The target is a response regulator transcription factor from Actinomycetes, possibly just one domain of it.

Target sequence: MTERLMDLVSTGRATASPDPRLDRLSEREVEVLTRVGLGETNDEIASALHLSPATARTYVSRILAKLSARDRPELVVIAHRSGLVR

Starting nanobody, numbered sequentially along the chain: QVQLVESGGGSVQAGGSLRLSCAASGSIYEIIVMGWFRQAPGKEREGVAALLVPLGRTYYANSVKGRFTVSLDNAKNTVYLQMNSLKPEDTALYYCAAALLYSGENFSPSKYDYWGQGTQVTVSA

Folding the sequences together gives this model.
Amino acid sequence: MTERLMDLVSTGRATASPDPRLDRLSEREVEVLTRVGLGETNDEIASALHLSPATARTYVSRILAKLSARDRPELVVIAHRSGLVR
Amino acid sequence: QVQLVESGGGSVQAGGSLRLSCAASGSIYEIIVMGWFRQAPGKEREGVAALLVPLGRTYYANSVKGRFTVSLDNAKNTVYLQMNSLKPEDTALYYCAAALLYSGENFSPSKYDYWGQGTQVTVSA
Repeated sequence: MTERLMDLVSTGRATASPDPRLDRLSEREVEVLTRVGLGETNDEIASALHLSPATARTYVSRILAKLSARDRPELVVIAHRSGLVR
Repeated sequence: QVQLVESGGGSVQAGGSLRLSCAASGSIYEIIVMGWFRQAPGKEREGVAALLVPLGRTYYANSVKGRFTVSLDNAKNTVYLQMNSLKPEDTALYYCAAALLYSGENFSPSKYDYWGQGTQVTVSA
């Protein structure tokens, strides 16, 4: 059967994210969340996005707060479930 | 393993509208970003619009904001570029592209893994 670009079961919107909390993230926060989902450390994220490690840590803390996530492993789960990472 | 086929190009007078289509097939579940690029003769390929598929976020080059709109028909696995208020400067070969990883560089051709053959858009004065 033909694959689909997005699962239609979630919200009925053609391009809707399965997790609506992700709508709260800035562009930079989506970039950071993606890299967290890929398993990158704060140092690796900082290097890739041209940030200090302290700034990368701050972004991760903001993402945790915005998504009501308890810890980094939960962010990894969210990144994968949302489709940001395969 | 992803195939992209553009259609909908053509000739139109300035001020007119066209809708481009990009039908995706193959391993399309893996697509994270769909992008539209264009290349005018003698110029470098430039990004026009992009769609971050999982979040439904759209991105536009400054030169097309307010005139062009990206949308997705998930039932047909097709991304559209609605082009309104067309100008002669929009004349180009338009390409659809797909990326399997979100990089944040929506308009960098090197970040896209698969490309269509292109469809010509010509806007006469």

Every structure and binding outcome here is a computer prediction, not a measurement.

## Position 29, proline

The reference, our best design so far, is at this point the starting nanobody. Its Y29, in CDR1, makes a backbone hydrogen bond to target R86. Does Y29P improve predicted binding?

No, it is predicted to bind worse, and no reliable pose emerges. Proline lacks a backbone NH and restricts the chain's angles, which probably disturbs the stretch that meets R86.

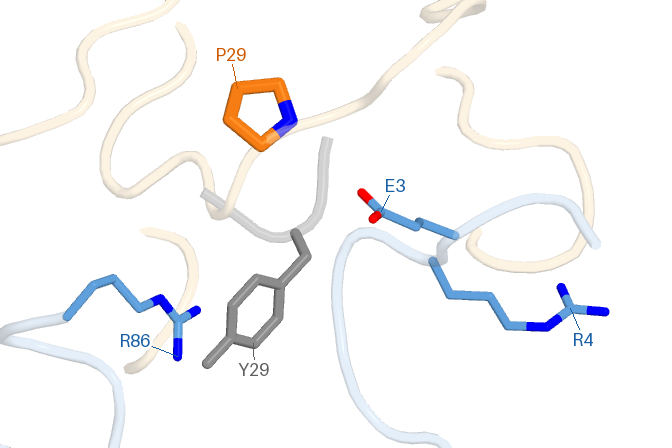
Y29P on the reference pose near target E3, R4 and R86, with the old side chain gray, the new one orange and target residues blue. Here and below, any dashes link polar atoms that lie close in one sampled model; the text follows the consensus of the predictions, so the two can differ.

## Position 57, lysine

Binder R57, in CDR2, forms a salt bridge with target E27 and hydrogen bonds to the backbone of target L22 and L25. Does predicted binding rise after R57K?

No, it falls, and the binder's placement becomes uncertain. Lysine keeps the charge, but its single amino group probably cannot span the partners that arginine's broad guanidinium reaches.

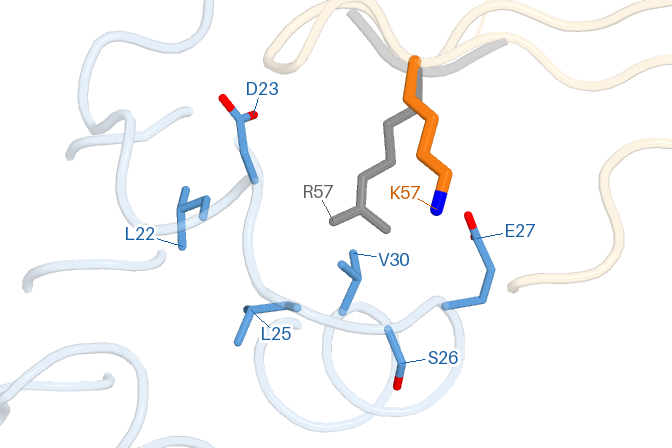
R57K on the reference pose, beside target L22, L25 and E27.

## Position 29, serine

Suppose we make Y29S, again at the residue whose backbone bonds to target R86. Is that an upgrade?

No, the prediction is more of a wash, and the reference stays. S29 keeps the R86 bond, packs against target E3 and adds a backbone hydrogen bond to it. Taken with the proline result, this suggests that the backbone matters here more than the aromatic ring.

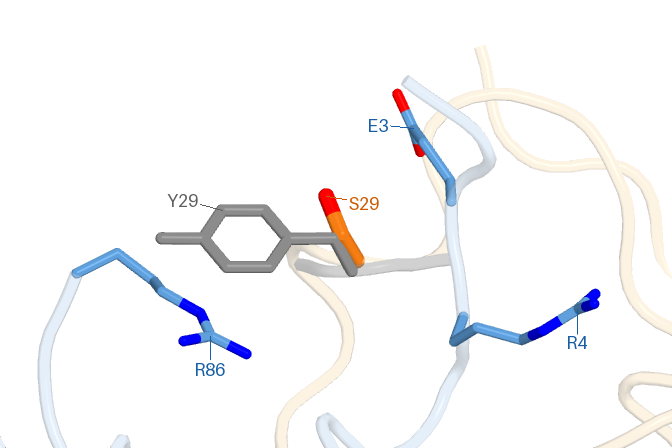
Y29S near target E3, R4 and R86.

## Position 32, tyrosine

Binder I32, in CDR1, rests against target R86. Would we expect I32Y to bind less well than the reference?

Yes, weaker binding is expected, with no dependable pose. Tyrosine can stack on arginine, but its long, rigid ring may not fit where the compact isoleucine sits.

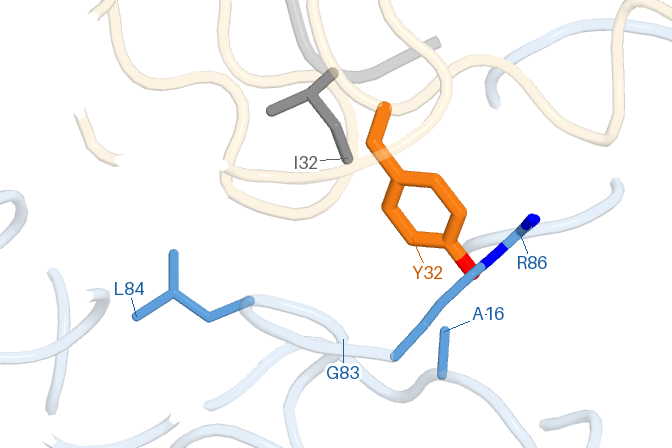
I32Y near target G83, L84 and R86.

## Position 105, arginine

Binder E105, in CDR3, has no lasting contact with the target. Does E105R improve predicted binding?

Yes, it goes up, and this design becomes the reference. The pose shifts, R105 packs against target E27, and binder I32 loses its contact with target R86. No new salt bridge appears, but replacing a negative charge with a positive one plausibly suits the acidic patch formed by target E27 and E31.

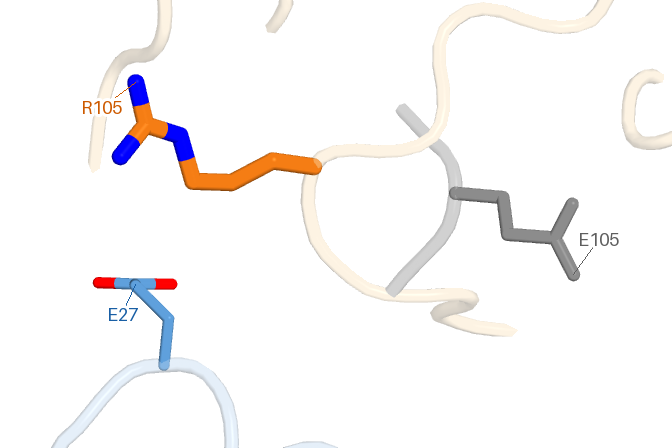
E105R beside target E27, with the old binder laid onto the new pose.

## Position 102, histidine

In CDR3, binder Y102 hydrogen bonds to target E27 and lies against target V30 and E31. Does predicted binding rise after Y102H?

No, it falls steeply, and the model finds no convincing pose. Histidine is shorter and more polar, so it probably cannot both reach the carboxylate and cover the valine, as tyrosine does with its hydroxyl and ring.

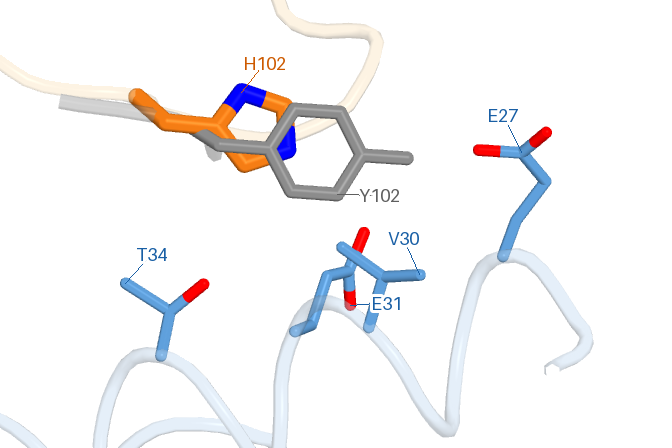
Y102H among target E27, V30, E31 and T34.

## Position 53, aspartate

Binder V53, in CDR2, only grazes target V9. Suppose we swap in V53D: is that an upgrade?

No, it is a large predicted downgrade, without a trustworthy pose. So light a contact hardly explains the loss. Aspartate may be costly to shield from water in a nonpolar spot, or it may unsettle the loop that carries binder L52, P54 and L55.

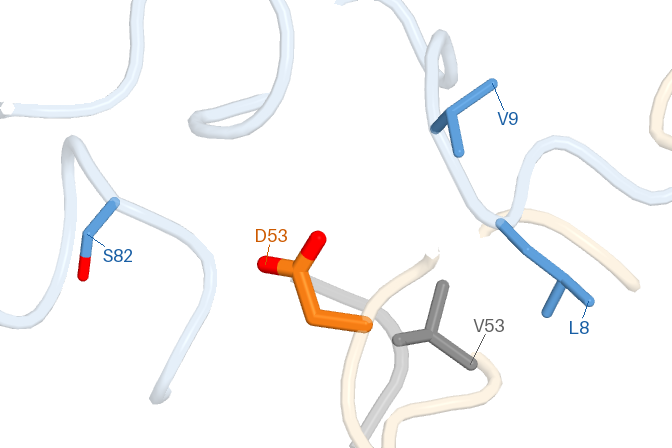
V53D on the reference pose, near target L8, V9 and S82.

## Position 101, glycine

Binder L101, in CDR3, leans on target L38. Would we expect L101G to bind less well than the reference?

Yes, much weaker binding is expected, and the pose is left in doubt. Glycine removes a hydrophobic contact and frees the backbone right beside binder Y102. Either effect could be responsible.

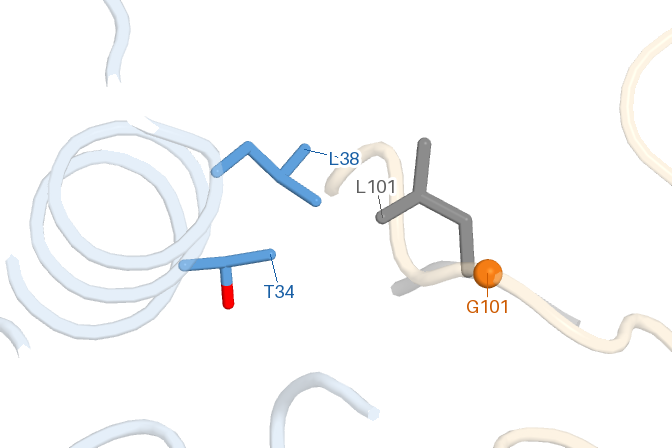
L101G on the reference pose, near target T34 and L38.

## Position 28, threonine

Binder I28, in CDR1, touches target L5 in the starting design but has no steady contact in the current reference. Does I28T improve predicted binding?

No, it stays about the same, and we keep isoleucine. The pose shifts, yet T28 finds no steady partner either. A side chain this uninvolved can apparently turn polar at little cost.

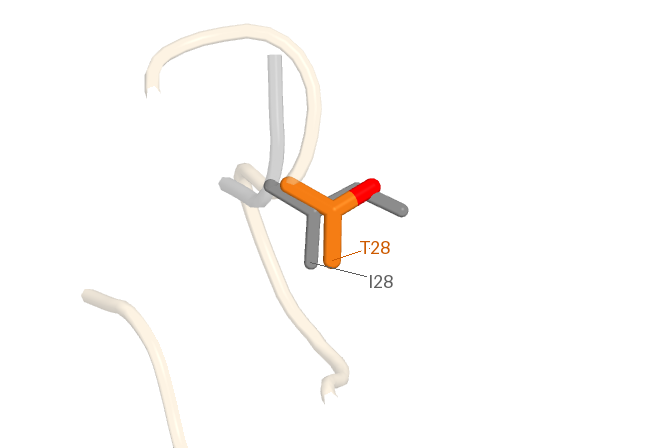
I28T with the old binder laid onto the new pose and no target residue close enough to draw.

## Position 54, methionine

Binder P54, in CDR2, sits against target G83. Does predicted binding rise after P54M?

No, it drops sharply, and no pose is well supported. Glycine has no side chain, so a compact proline can come close to the target's backbone. Methionine probably crowds that spot while giving up proline's hold on the loop's shape.

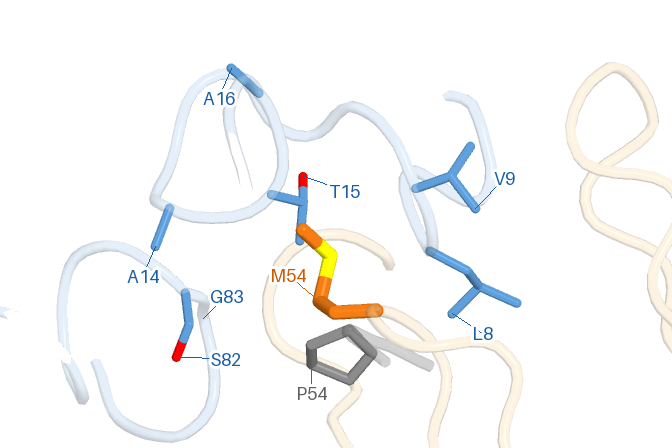
P54M on the reference pose, near target A16, S82 and G83.

## Position 55, methionine

Binder L55, in CDR2, nestles among target L22, V30 and L84. Suppose we try L55M: is that an upgrade?

No, it is a predicted downgrade, with an uncertain pose. Both residues are hydrophobic, so shape is the likely issue. Branched leucine may fill this hollow more snugly than a slender, flexible methionine.

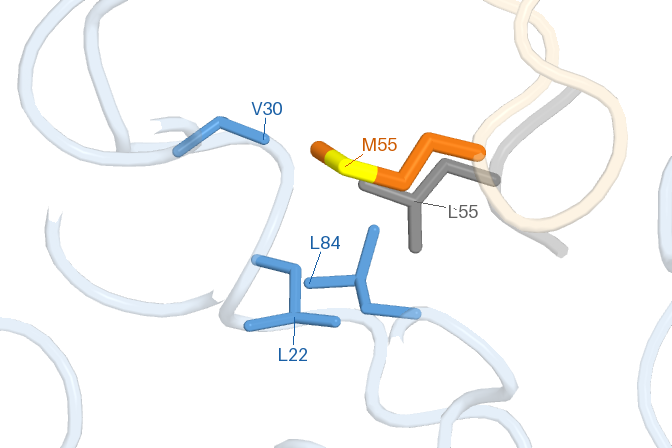
L55M among target L22, V30 and L84.

## Position 26, lysine

Binder G26, in CDR1, makes no regular contact with the target. Would we expect G26K to bind less well than the reference?

No, comparable binding is expected, and the reference is unchanged. K26 also stays clear of the target. Elsewhere, binder Y59 gains packing on target V9 and binder S108 a hydrogen bond to target E3, while binder R57 comes near the like charge of target R13. These changes may offset one another, or simply matter little.

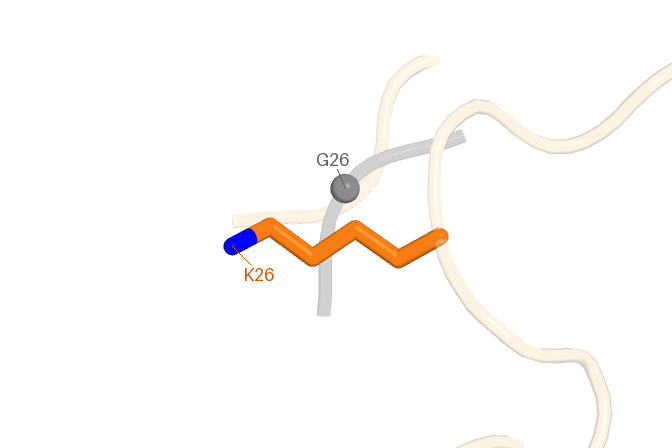
G26K with the old binder laid onto the new pose and no target residue near enough to show.

## Position 104, serine

Binder G104, in CDR3, just brushes target E31. Does G104S improve predicted binding?

Yes, it goes up a great deal, and this design is the new reference. S104 packs against target E27 and hydrogen bonds to target E31 through both backbone and side chain. As the pose shifts, binder S103 also bonds to E31, binder I31 gains a backbone hydrogen bond to target R86, and binder I32 regains its packing there. A small hydroxyl suits a carboxylate, and replacing glycine may also steady the loop.

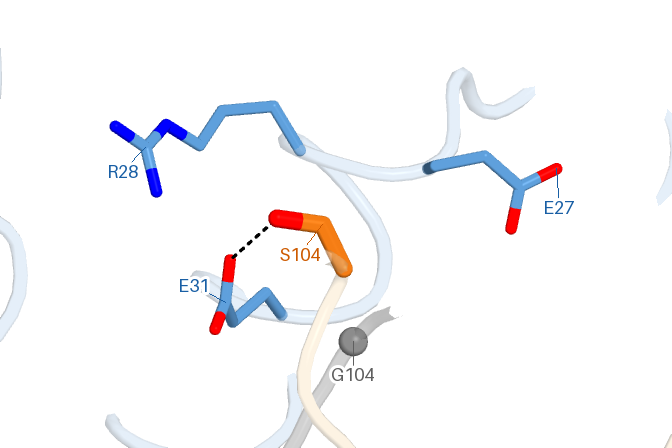
G104S beside target E27, R28 and E31.

## Position 107, leucine

Binder F107, in CDR3, has no persistent contact with the target. Does predicted binding rise after F107L?

Yes, it rises, so the reference now carries E105R/G104S/F107L. L107 has no persistent contact either, and the contacts do not explain the gain. An indirect effect on how CDR3 sits is possible.

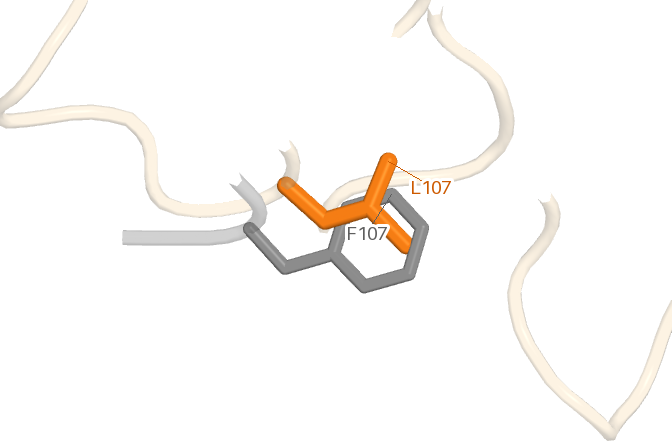
F107L, with no target residue within drawing range.

## Position 59, leucine

Binder Y59, in CDR2, both packs against and hydrogen bonds to target E27. Suppose we swap in Y59L: is that an upgrade?

No, it is a major predicted downgrade. L59 still touches E27 but has no hydroxyl to bond with it. Binder I31 and I32 also let go of target R86, and binder L55 loses target V30. The tyrosine's hydrogen bond therefore seems to help seat the wider interface.

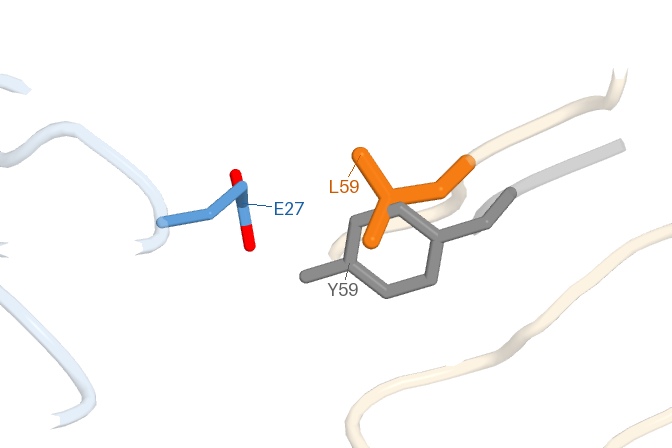
Y59L beside target E27.

## Position 103, alanine

Binder S103, in CDR3, hydrogen bonds to target E31. Would we expect S103A to bind less well than the reference?

Yes, far weaker binding is expected. A103 hardly reaches E31, and binder R57 loses its packing against target E27. Since the substitution removes only a hydroxyl, that group's bond to the carboxylate is probably an important anchor.

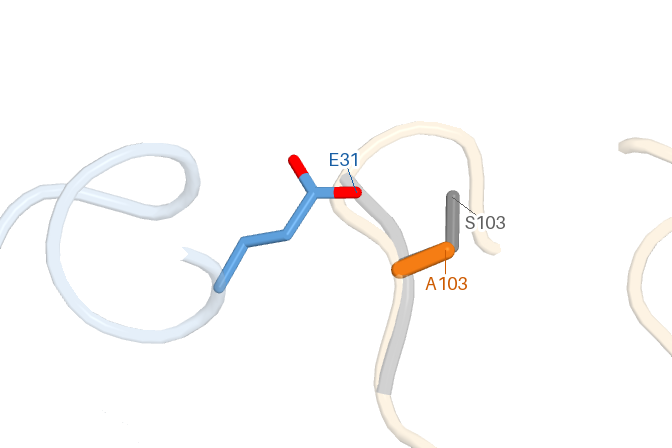
S103A beside target E31.

## Position 55, tyrosine

Binder L55 still lies among target L22, V30 and L84. Does L55Y improve predicted binding?

No, it is predicted to bind much worse, with no credible pose. A large ring with a polar tip probably overfills this nonpolar hollow. With methionine also falling short, the site appears to favor leucine's particular size and shape.

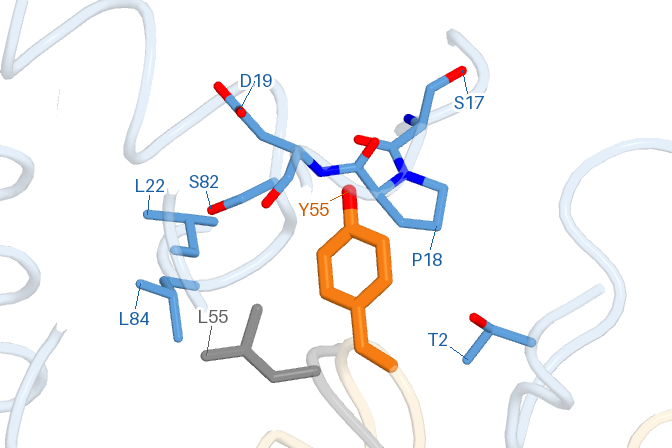
L55Y on the reference pose, near target L22, S82 and L84.

## Position 57, histidine

Binder R57 packs against target E27, forms a salt bridge with it, and bonds to the backbone of target L22 and L25. Does predicted binding rise after R57H?

No, it falls a long way, and the pose is no longer reliable. Histidine is short and mostly uncharged at neutral pH. Together with the lysine result, this suggests that the site needs arginine's reach, charge and multiple hydrogen bond donors all at once.

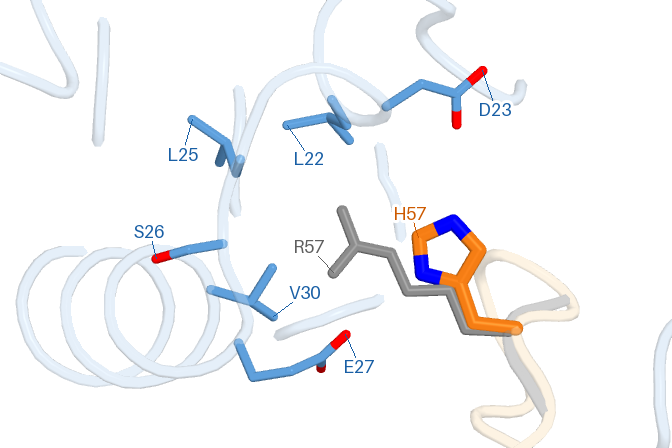
R57H on the reference pose, beside target L22, L25 and E27.

## What the target favors

The best design is the starting nanobody with G104S/E105R/F107L, all in CDR3. It has a confidently modelled interface and is predicted to bind far better than the start.

Final sequence: QVQLVESGGGSVQAGGSLRLSCAASGSIYEIIVMGWFRQAPGKEREGVAALLVPLGRTYYANSVKGRFTVSLDNAKNTVYLQMNSLKPEDTALYYCAAALLYSSRNLSPSKYDYWGQGTQVTVSA

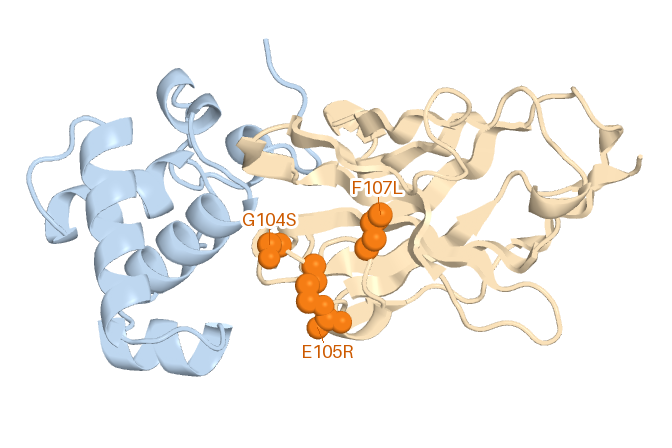
The final complex, with the target pale blue, the binder pale orange and the side chains of G104S/E105R/F107L as orange spheres.

So what do the predictions favor? First, they favor hydrogen bond donors around the target's two glutamates. Target E27 is held by binder R57, Y59 and Y102, with R57 also reaching the backbone of target L22 and L25. Target E31 takes the small hydroxyls of binder S103 and S104. Nearby, arginine does better than glutamate at binder position 105, although it has no steady contact in the final model. Leucine at 107 helps for reasons the contacts do not reveal.

Second, they favor closely fitted nonpolar side chains. Binder L55 sits among target L22, V30 and L84, with binder L52 also on L84 and binder P54 against target G83. At the edge, target R86 takes backbone hydrogen bonds from binder Y29 and I31 and packing from binder I32. Further contacts, not tested on their own, join binder I31 to target L5 and framework N74 to target M6.

On the binder, the predictions argue against removing the hydroxyls at 59 and 103, shortening Y102, or replacing R57, even with lysine. They also disfavor longer or bulkier residues at 32, 54 and 55, aspartate at 53, proline at 29 and glycine at 101. Positions 26, 28 and 29 tolerate lysine, threonine and serine respectively, but with no predicted gain.